The target is 2'-5' RNA ligase from Actinomycetes.

Target sequence: MVEPTQTAVIVPVAAAEPAVADHRSRLDQSAAWGVPAHVTVLYPFVPPADVDPDVVRRLREACAAVPAFDCAFAECAWFGDDVLWLAPEPDRPFRALTERVCDAFPGVLPYGGRFEDVVPHLTVGEARLGSAAELRRVAAEVGVALPVATRIDRARLIAGTDHPGSWRTVAELPLGPPIPTLAGN

Starting binder, a 65-residue minibinder: NDPFTDEEQEELEELEDREEEIREALRSGGGSSRRERDQLYMLLPQVLIAIYVFFQARRRRRAAQ

Co-folded model of the target and the binder:
């Protein structure tokens, strides 16, 4: 058994798996680690040795402060020829999740403090793991399957190493109740 | 065609500087440990996506004129 070396907080997006899973398996490093299709809330999170019942409770409280929400991934987006990703709409509740978790863990900053302006996204692939031509073909195939619409109702605390298939769920982190649509409007 | 505002220019330069810092760190041996290298590889797409969002926001402002 290999002890985990890292943790992360993610939102799994099971509804996207039919569109992206096969592509991610080849073109996304996190898929090689065993991470499902997701939007990252905070990575790296605390060292695995620091994960105890209090950390899990605080994460659950932070996530429960964000109501469950409907989300669509309607378009492929790019950075240059290098990265293919899906933009969530709305993205603000994902930003709220990151803000709530960071508020609960003030010493834990996105990417160790190396970057503050996290943009919510679902990575499909990177050219460095294949080619730009392959990513262009992937974008065309994924685009046929969009929009992907789903309810987002949970995040996950995950832990693993840099070994294939090493990442696993440590805790489920439910979001709060959805905000009801006003009756009679 | 239109020049960047001073604020736009400064924002873009900061993002591009961050991108280059990450790429240089990866070229210099991929960081000092495998975990650091993995974290840099996870960070790079985040910076690249922020650059994309910068240009998309500018494009939308231009289109609304």
């Amino acid at each position: 058994m290999v002890e985990p070396t890292q943790t992360a907080v993610i939102v799994p997006v099971a509804a996207a798996e039919p569109a992206v899973a096969d592509h991610r398996s080849r073109l996304d490093q996190s898929a090689a680690w065993g991470v499902p299709a997701h939007v990252t809330v905070l990575y790296p999170f605390v060292p695995p040795a620091d994960v105890d019942p209090d950390v899990v409770r605080r994460l659950r409280e932070a996530c429960a402060a964000v109501p469950a929400f409907d989300c669509a991934f309607a378009e492929c987006a790019w950075f240059g020829d290098d990265v293919l990703w899906l933009a969530p709409e709305p993205d603000r509740p994902f930003r709220a999740l990151t803000e709530r978790v960071c508020d609960a863990f003030p010493g834990v900053l996105p990417y160790g403090g190396r970057f503050e302006d996290v943009v919510p996204h679902l990575t499909v692939g990177e050219a460095r793991l294949g080619s730009a031509a392959e990513l262009r073909r992937v974008a065309a195939e994924v685009g046929v399957a969009l929009p992907v619409a789903t309810r987002i109702d949970r995040a996950r605390l995950i832990a693993g190493t840099d070994h294939p298939g090493s990442w696993r769920t440590v805790a489920e982190l439910p979001l709060g109740p959805p905000i009801p649509t006003l009756a009679g409007n | 065609n239109d020049p960047f505002t001073d604020e736009e220019q400064e924002e873009l330069e900061e993002l591009e500087d961050r991108e280059e810092e990450i790429r240089e760190a990866l070229r210099s041996g991929g960081g000092s440990s495998r975990r650091e290298r993995d974290q840099l590889y996870m960070l790079l797409p985040q910076v690249l996506i922020a650059i994309y969002v910068f240009f998309q926001a500018r494009r939308r402002r231009r289109a609304a004129q």

Nothing here was measured; every structure and outcome is a computed prediction.

## Trial 1: positions 23, 48 and 53

The binder received histidine in place of Arg23, lysine in place of Leu48 and lysine in place of Val53. Predicted affinity was lower. Neither the starting design nor this variant could be placed reliably on the target, so contacts could not explain the drop. The starting design remained the parent sequence, the one on which the next edits were made.

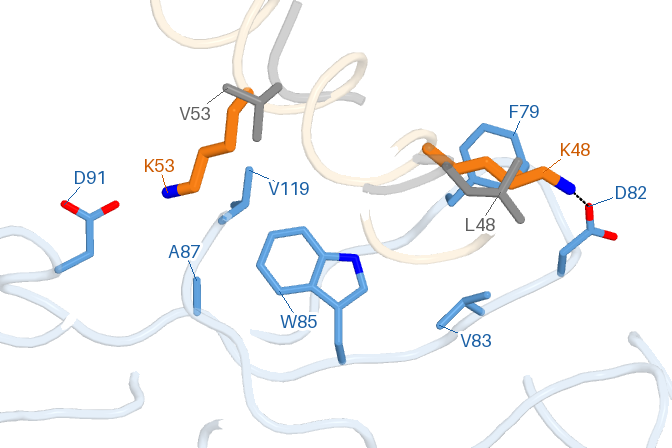
Lysine in place of binder Leu48 and Val53, shown with target residues including Phe79, Asp82 and Val119 (old side chains gray, new ones orange, target residues blue). These views use one predicted model apiece and draw its polar contacts as dashes; the text counts only contacts that most of the models share.

## Trial 2: positions 36, 46 and 51

Glutamine in place of Glu36, methionine in place of Gln46 and leucine in place of Ile51, all in the binder's second helix, made a poorer predicted binder. There was still no trustworthy model of the complex to show why, and the edits were dropped.

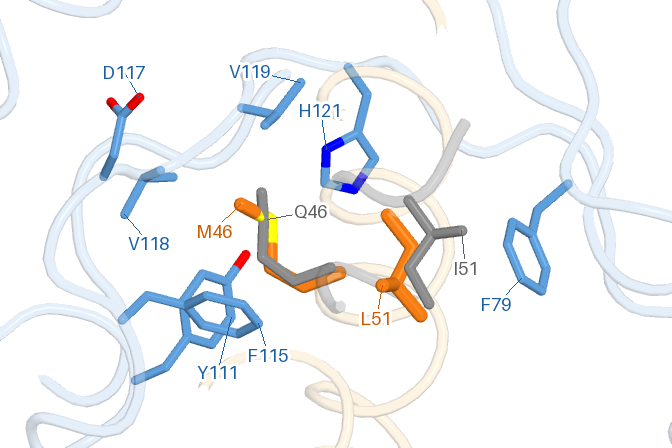
Methionine in place of binder Gln46 and leucine in place of Ile51, with target Phe79, Tyr111 and Phe115.

## Trial 3: positions 18, 35 and 50

Tyrosine went in place of Arg18 in the binder's first helix, with proline in place of Arg35 and serine in place of Ala50 in the second. The variant was inferior by the score and was discarded. Proline and serine may have destabilized the helix, but the binding mode remained undefined.

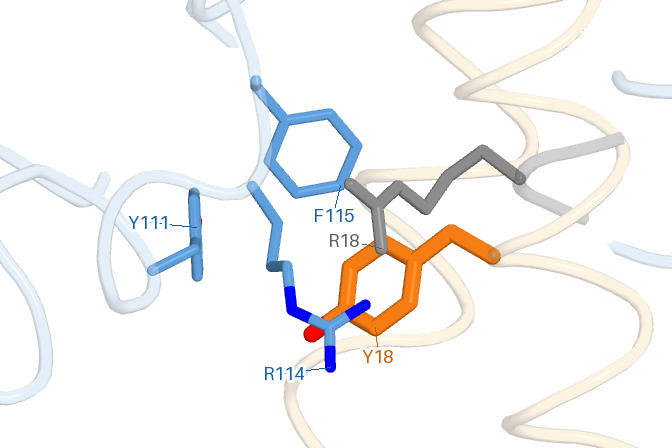
Tyrosine in place of binder Arg18, with target Tyr111, Arg114 and Phe115.

## Trial 4: position 43

With aspartate in place of Leu43 in the binder's second helix, predicted affinity was far higher. The binder now had a defined placement, in which Asp43 formed a salt bridge with target Arg114 and rested against target Phe115. A carboxylate can pair with arginine as leucine cannot, and this plausibly helped settle the binder in one orientation. The variant became the parent sequence.

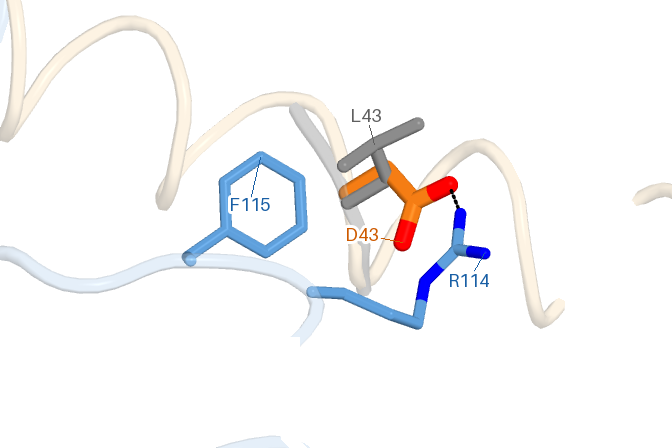
Aspartate in place of binder Leu43 beside target Arg114 and Phe115, with the old binder overlaid on the new pose.

## Trial 5: position 55

Arginine in place of Phe55, further along the binder's second helix, gave a poorer predicted binder. Neither side chain touched the target consistently, so the interface contacts offered no explanation. The parent sequence kept Phe55.

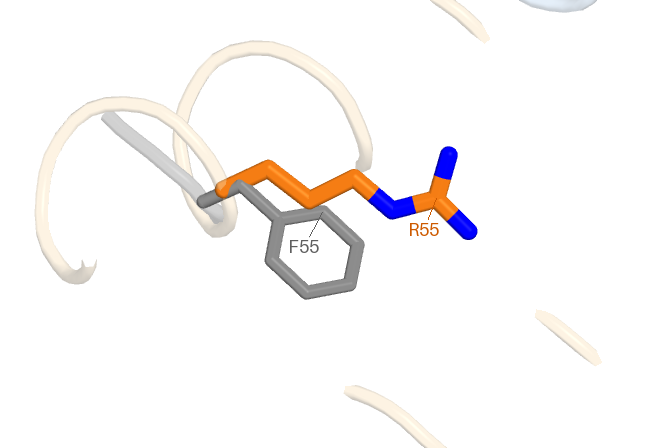
Arginine in place of binder Phe55, with no target residue near enough to draw.

## Trial 6: positions 18, 47 and 53

This trial put alanine in place of binder Arg18 and isoleucine in place of both Val47 and Val53. Predicted affinity was lower, and the parent sequence stood.

Binder Arg18 and Val47, one from each helix, had both leaned on target Phe115. Their replacements did not, and binder Asp43 and Gln46 also left that ring, with Asp43 losing its salt bridge to target Arg114. Binder Ile53 kept the valine's contact with target Asp117 and reached target Val119, but that apparently could not offset the losses.

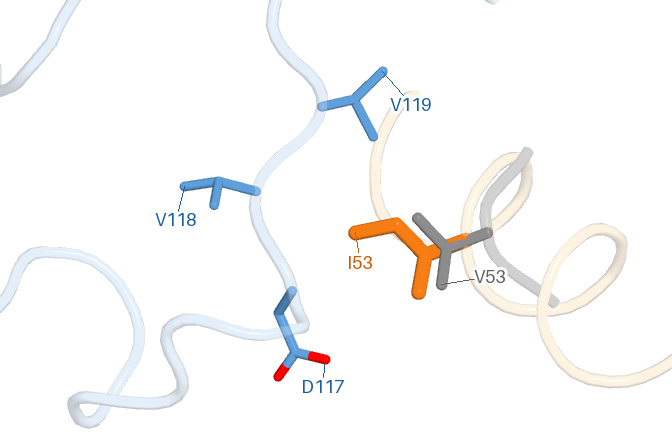
Isoleucine in place of binder Val53, with target Asp117, Val118 and Val119.

## Trial 7: positions 16, 50 and 57

Glutamine in place of binder Glu16, glutamine in place of Ala50 and lysine in place of Ala57 left predicted affinity about the same. Binder Lys57 gained a salt bridge with target Asp117, while position 50 lost its faint contact with that aspartate and binder Asp43 came away from target Phe115. Binder position 16 stayed outside the interface. The gain and losses may have cancelled, or each may have mattered little. None of the edits was kept.

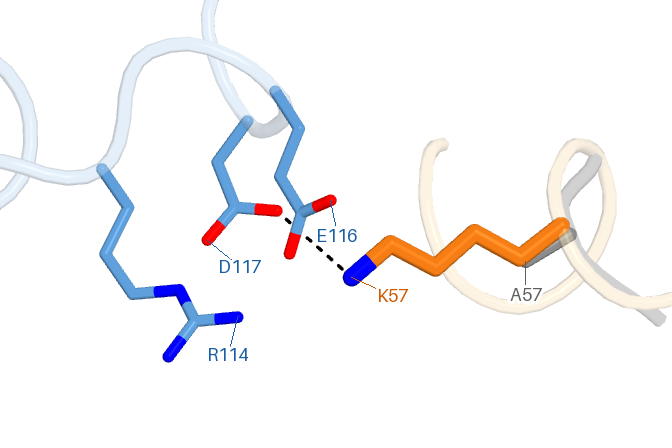
Lysine in place of binder Ala57, with target Arg114, Glu116 and Asp117.

## Trial 8: positions 42, 43 and 45

The binder's second helix took phenylalanine in place of Met42, leucine in place of Asp43 and asparagine in place of Pro45. The result was superior by the score and became the parent sequence.

Binder Phe42 lay against target Tyr43, as the methionine had, now offering an aromatic ring. Where Pro45 had touched target Val83, Asn45 made a hydrogen bond to target Glu126. Restoring binder Leu43 gave up the contacts with target Arg114 and Phe115, and binder Gln46 and Val47 left that phenylalanine too. Elsewhere, salt bridges appeared between binder Arg35 and target Asp162, and between binder Asp38 and target Arg128.

Proline lacks the backbone NH that a helix uses for hydrogen bonding, so removing it may have let this helix seat better, though no edit was tested alone. Binder Asp43, so helpful earlier, was dispensable in this setting.

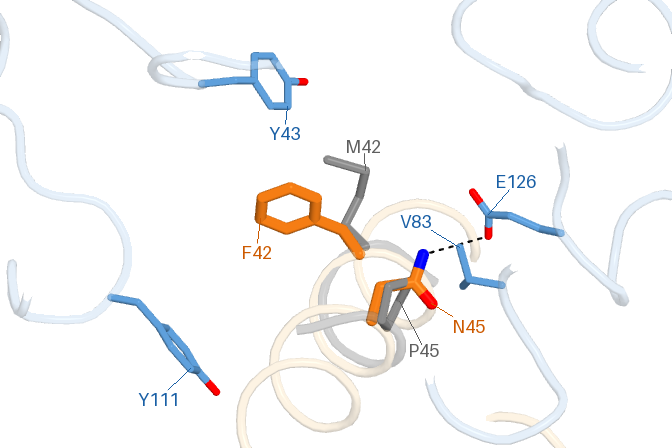
Phenylalanine in place of binder Met42 and asparagine in place of Pro45, with target Tyr43, Val83, Tyr111 and Glu126.

## Trial 9: positions 18, 50 and 54

A binder with glutamate in place of Arg18, glutamine in place of Ala50 and leucine in place of Phe54 was roughly level by the score. None of the old residues had a lasting target contact in this parent sequence. Glu18 now paired with target Arg114, and Gln50 touched target Phe115 and hydrogen-bonded to the backbone of target Asp117, while Leu54 stayed clear. Polar groups give up water to make such contacts, which may explain the lack of gain. The edits were not carried forward.

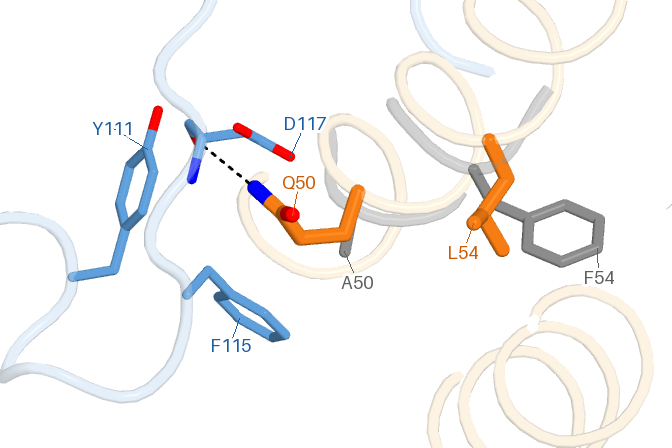
Glutamine in place of binder Ala50 and leucine in place of Phe54, with target Tyr111, Phe115 and Asp117.

## Trial 10: positions 46, 48 and 49

Tyrosine in place of Gln46, aspartate in place of Leu48 and tryptophan in place of Ile49, all in the binder's second helix, produced a far poorer predicted binder, which was discarded.

Gln46 had rested on target Tyr111, Leu48 on target Phe79 and Asp82, and Ile49 on target Phe79 and Val119. After the edits, the binder could no longer be placed with confidence. The new aspartate would put a negative charge beside an acid and a nonpolar ring, and the larger aromatics may not have fitted. Any of these could have contributed.

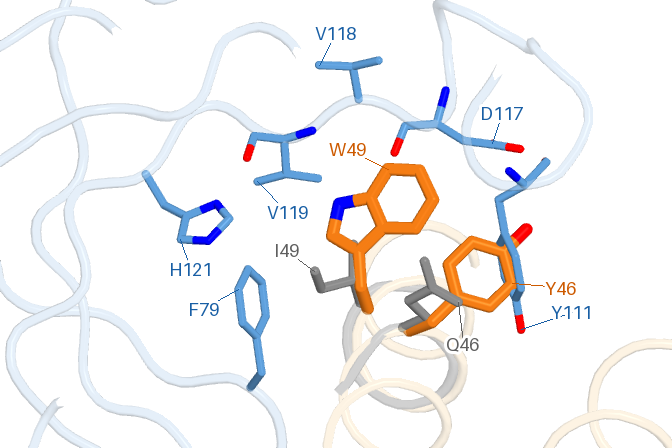
Tryptophan in place of binder Ile49 and tyrosine in place of Gln46, overlaid on the earlier design's pose, with target Phe79, Tyr111 and Val119.

## Trial 11: positions 23, 45 and 49

Next came tryptophan in place of binder Arg23, glutamate in place of Asn45 and valine in place of Ile49. Predicted affinity was far lower, so the parent sequence was retained.

Arg23 had formed a salt bridge from the first helix to target Asp82, which the tryptophan only grazed. Glu45 set a negative charge next to target Glu126, where asparagine had made a hydrogen bond. Binder Glu19 also ended up near target Asp82, and binder Arg35 lost its pairing with target Asp162. Val49 preserved the contacts with target Phe79 and Val119, so mismatched charge seemed the likelier cause, although the edits were not separated.

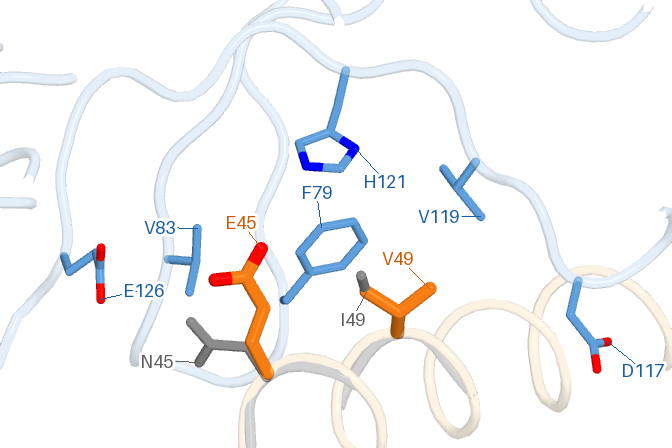
Valine in place of binder Ile49 and glutamate in place of Asn45, with target Phe79, Val119 and Glu126.

## Trial 12: position 21

Alanine in place of Glu21, in the binder's first helix, made no appreciable difference to predicted affinity. That was consistent with neither residue engaging the target. The parent sequence kept its glutamate.

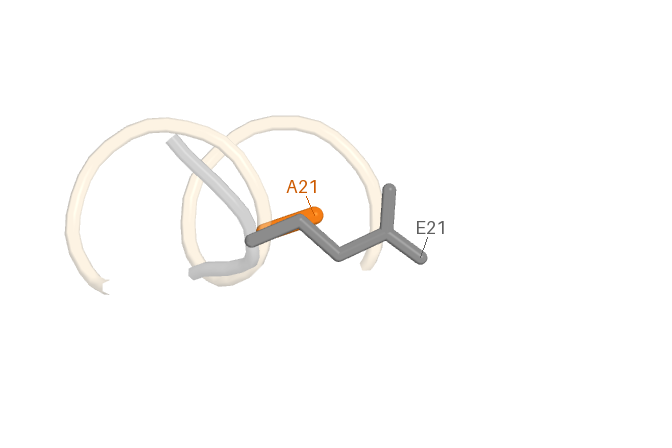
Alanine in place of binder Glu21, with no target residue within drawing range.

## Trial 13: position 45

Threonine in place of binder Asn45 gave a comparable predicted binder. The hydrogen bond to target Glu126 disappeared, and the threonine only brushed target Val83. This single edit suggested that the bond was not essential. Across the variants tried here, a small neutral residue other than proline seemed to be enough. Asn45 stayed.

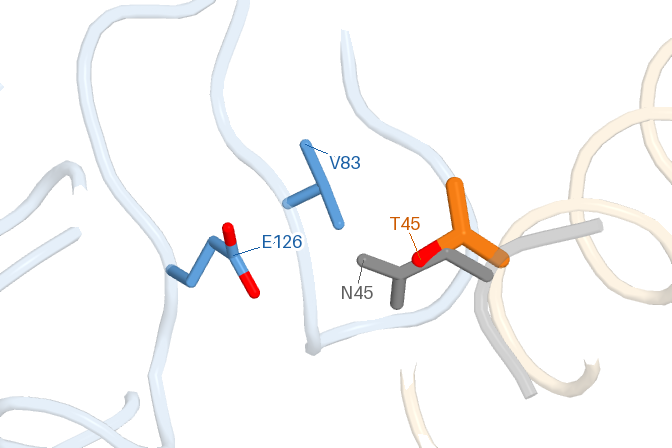
Threonine in place of binder Asn45, with target Val83 and Glu126.

## Trial 14: positions 35, 41 and 42

The early part of the binder's second helix received tyrosine in place of Arg35, isoleucine in place of Tyr41 and leucine in place of Phe42. This combination was inferior by the score and was dropped.

Tyr35 could not replace the salt bridge to target Asp162, and Leu42 lost touch with target Tyr43. Ile41 still lay against target Arg128, as the tyrosine had. However, binder Asp38 lost its salt bridge to that arginine and sat near the like-charged target Asp162, while binder Asn45 lost its bond to target Glu126. The drop probably reflected a loosening of this whole stretch.

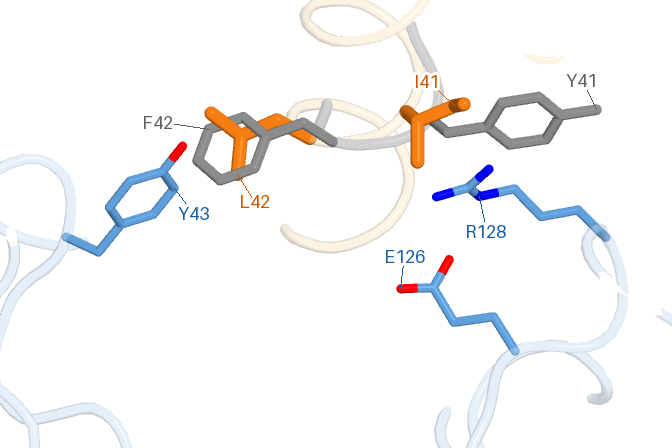
Isoleucine in place of binder Tyr41 and leucine in place of Phe42, with target Tyr43, Glu126 and Arg128.

## Trial 15: position 52

With methionine in place of Tyr52 in the binder's second helix, predicted affinity was far lower. The tyrosine had nestled against target Phe79, Trp85 and Val119. Without it, the binder adopted a different pose, with Met52 against target Pro44, Leu109, Pro110 and Phe115. A broad, rigid ring suits an aromatic, nonpolar patch, and the slim, flexible methionine apparently could not anchor the binder there. Tyr52 was retained.

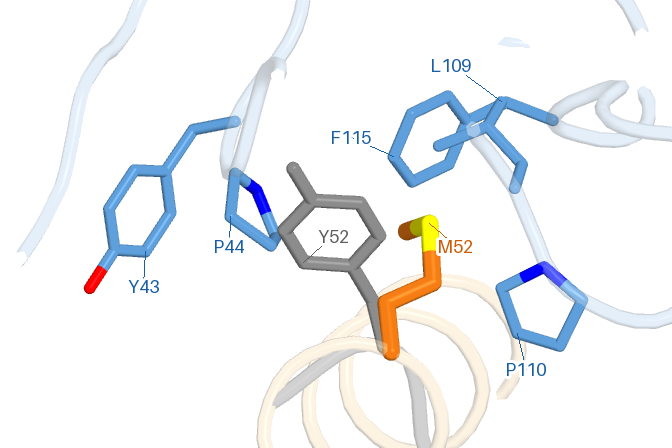
Methionine in place of binder Tyr52, with the old binder overlaid on the new pose and target Pro44, Leu109, Pro110 and Phe115 drawn.

## Trial 16: positions 1, 18 and 28

Serine in place of Asn1 at the binder's tip, with glutamate in place of Arg18 and alanine in place of Ser28 in its first helix, left the design essentially tied by the score. Positions 1 and 28 stayed off the target. Glu18 again created a salt bridge with target Arg114, and again no benefit showed. The parent sequence was unchanged.

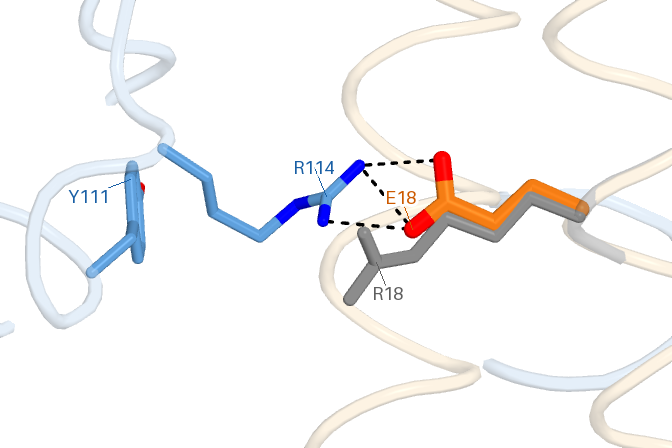
Glutamate in place of binder Arg18, with target Tyr111 and Arg114.

## Trial 17: position 46

Asparagine went in place of binder Gln46, and predicted affinity hardly moved. The shorter amide kept the contact with target Tyr111 and added a hydrogen bond to it. Either amide seemed adequate beside this tyrosine, and Gln46 stayed in the parent sequence.

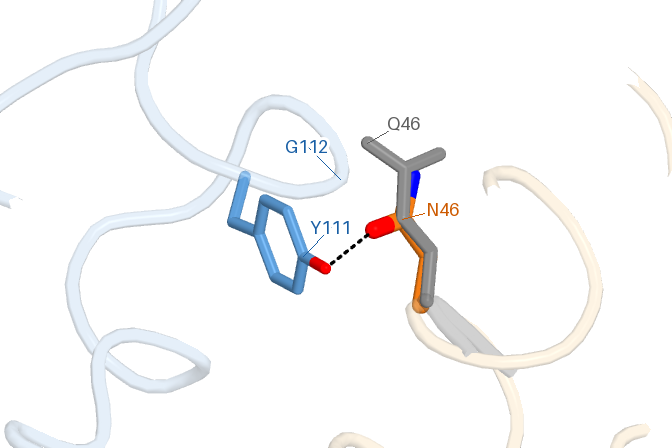
Asparagine in place of binder Gln46, with target Tyr111 and Gly112.

## Trial 18: position 49

Tryptophan in place of binder Ile49, this time alone, was far inferior by the score and was not kept. Isoleucine had fitted against target Phe79 and Val119, whereas the variant had no dependable placement. Both residues are hydrophobic, so size or shape was the likely problem. This edit could have been enough to explain trial 10, though that did not clear the other edits made there.

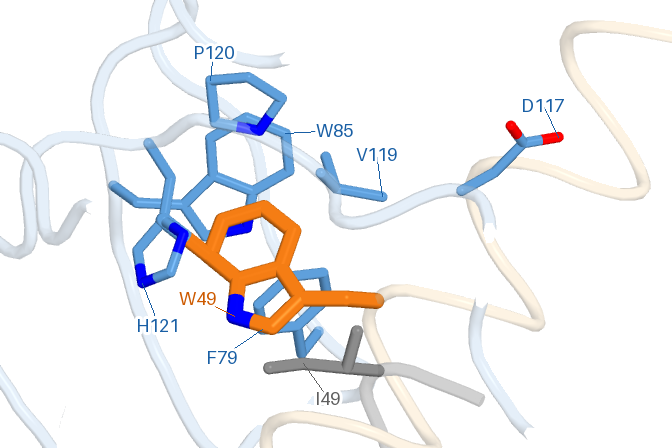
Tryptophan in place of binder Ile49, with target Phe79, Trp85, Val119 and His121.

## The final design and what the target favors

The best design came from trial 8 and was a far better predicted binder than the start, with a confidently modelled interface. Because binder position 43 had returned to leucine, its only net edits were phenylalanine in place of Met42 and asparagine in place of Pro45.

Final sequence: NDPFTDEEQEELEELEDREEEIREALRSGGGSSRRERDQLYFLLNQVLIAIYVFFQARRRRRAAQ

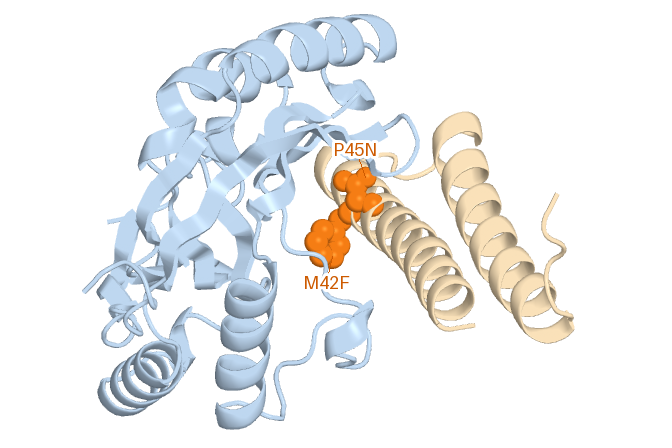
The whole final complex, with the target pale blue, the binder pale orange and the side chains that differ from the start as orange spheres.

The predictions favored a binder whose second helix covered the nonpolar patch of target Phe79, Trp85 and Val119. The clearest preferences, each backed by a single edit, were an aromatic ring at binder position 52 and a medium-sized aliphatic side chain at 49. Binder Leu48 and Val53 flanked these, though they were only edited alongside other residues.

Earlier in that helix, the predictions favored a small neutral residue such as asparagine or threonine at binder position 45, and accepted either amide at 46 against target Tyr111. Binder Phe42 met target Tyr43, and binder Tyr41 met target Arg128. Complementary charges completed the interface: binder Arg23 with target Asp82, binder Arg35 with target Asp162, and binder Asp38 with target Arg128, plus its hydrogen bond to target Gln29. Support for these aromatic and charged contacts came only from combined edits.

The predictions disfavored tryptophan at binder position 49 and methionine at 52, and, less certainly, proline at 45 or acidic residues at 45 and 48, near target Glu126 and Asp82. Once the binder had a defined placement, variants that added salt bridges to target Arg114 or Asp117 brought no gain in predicted affinity.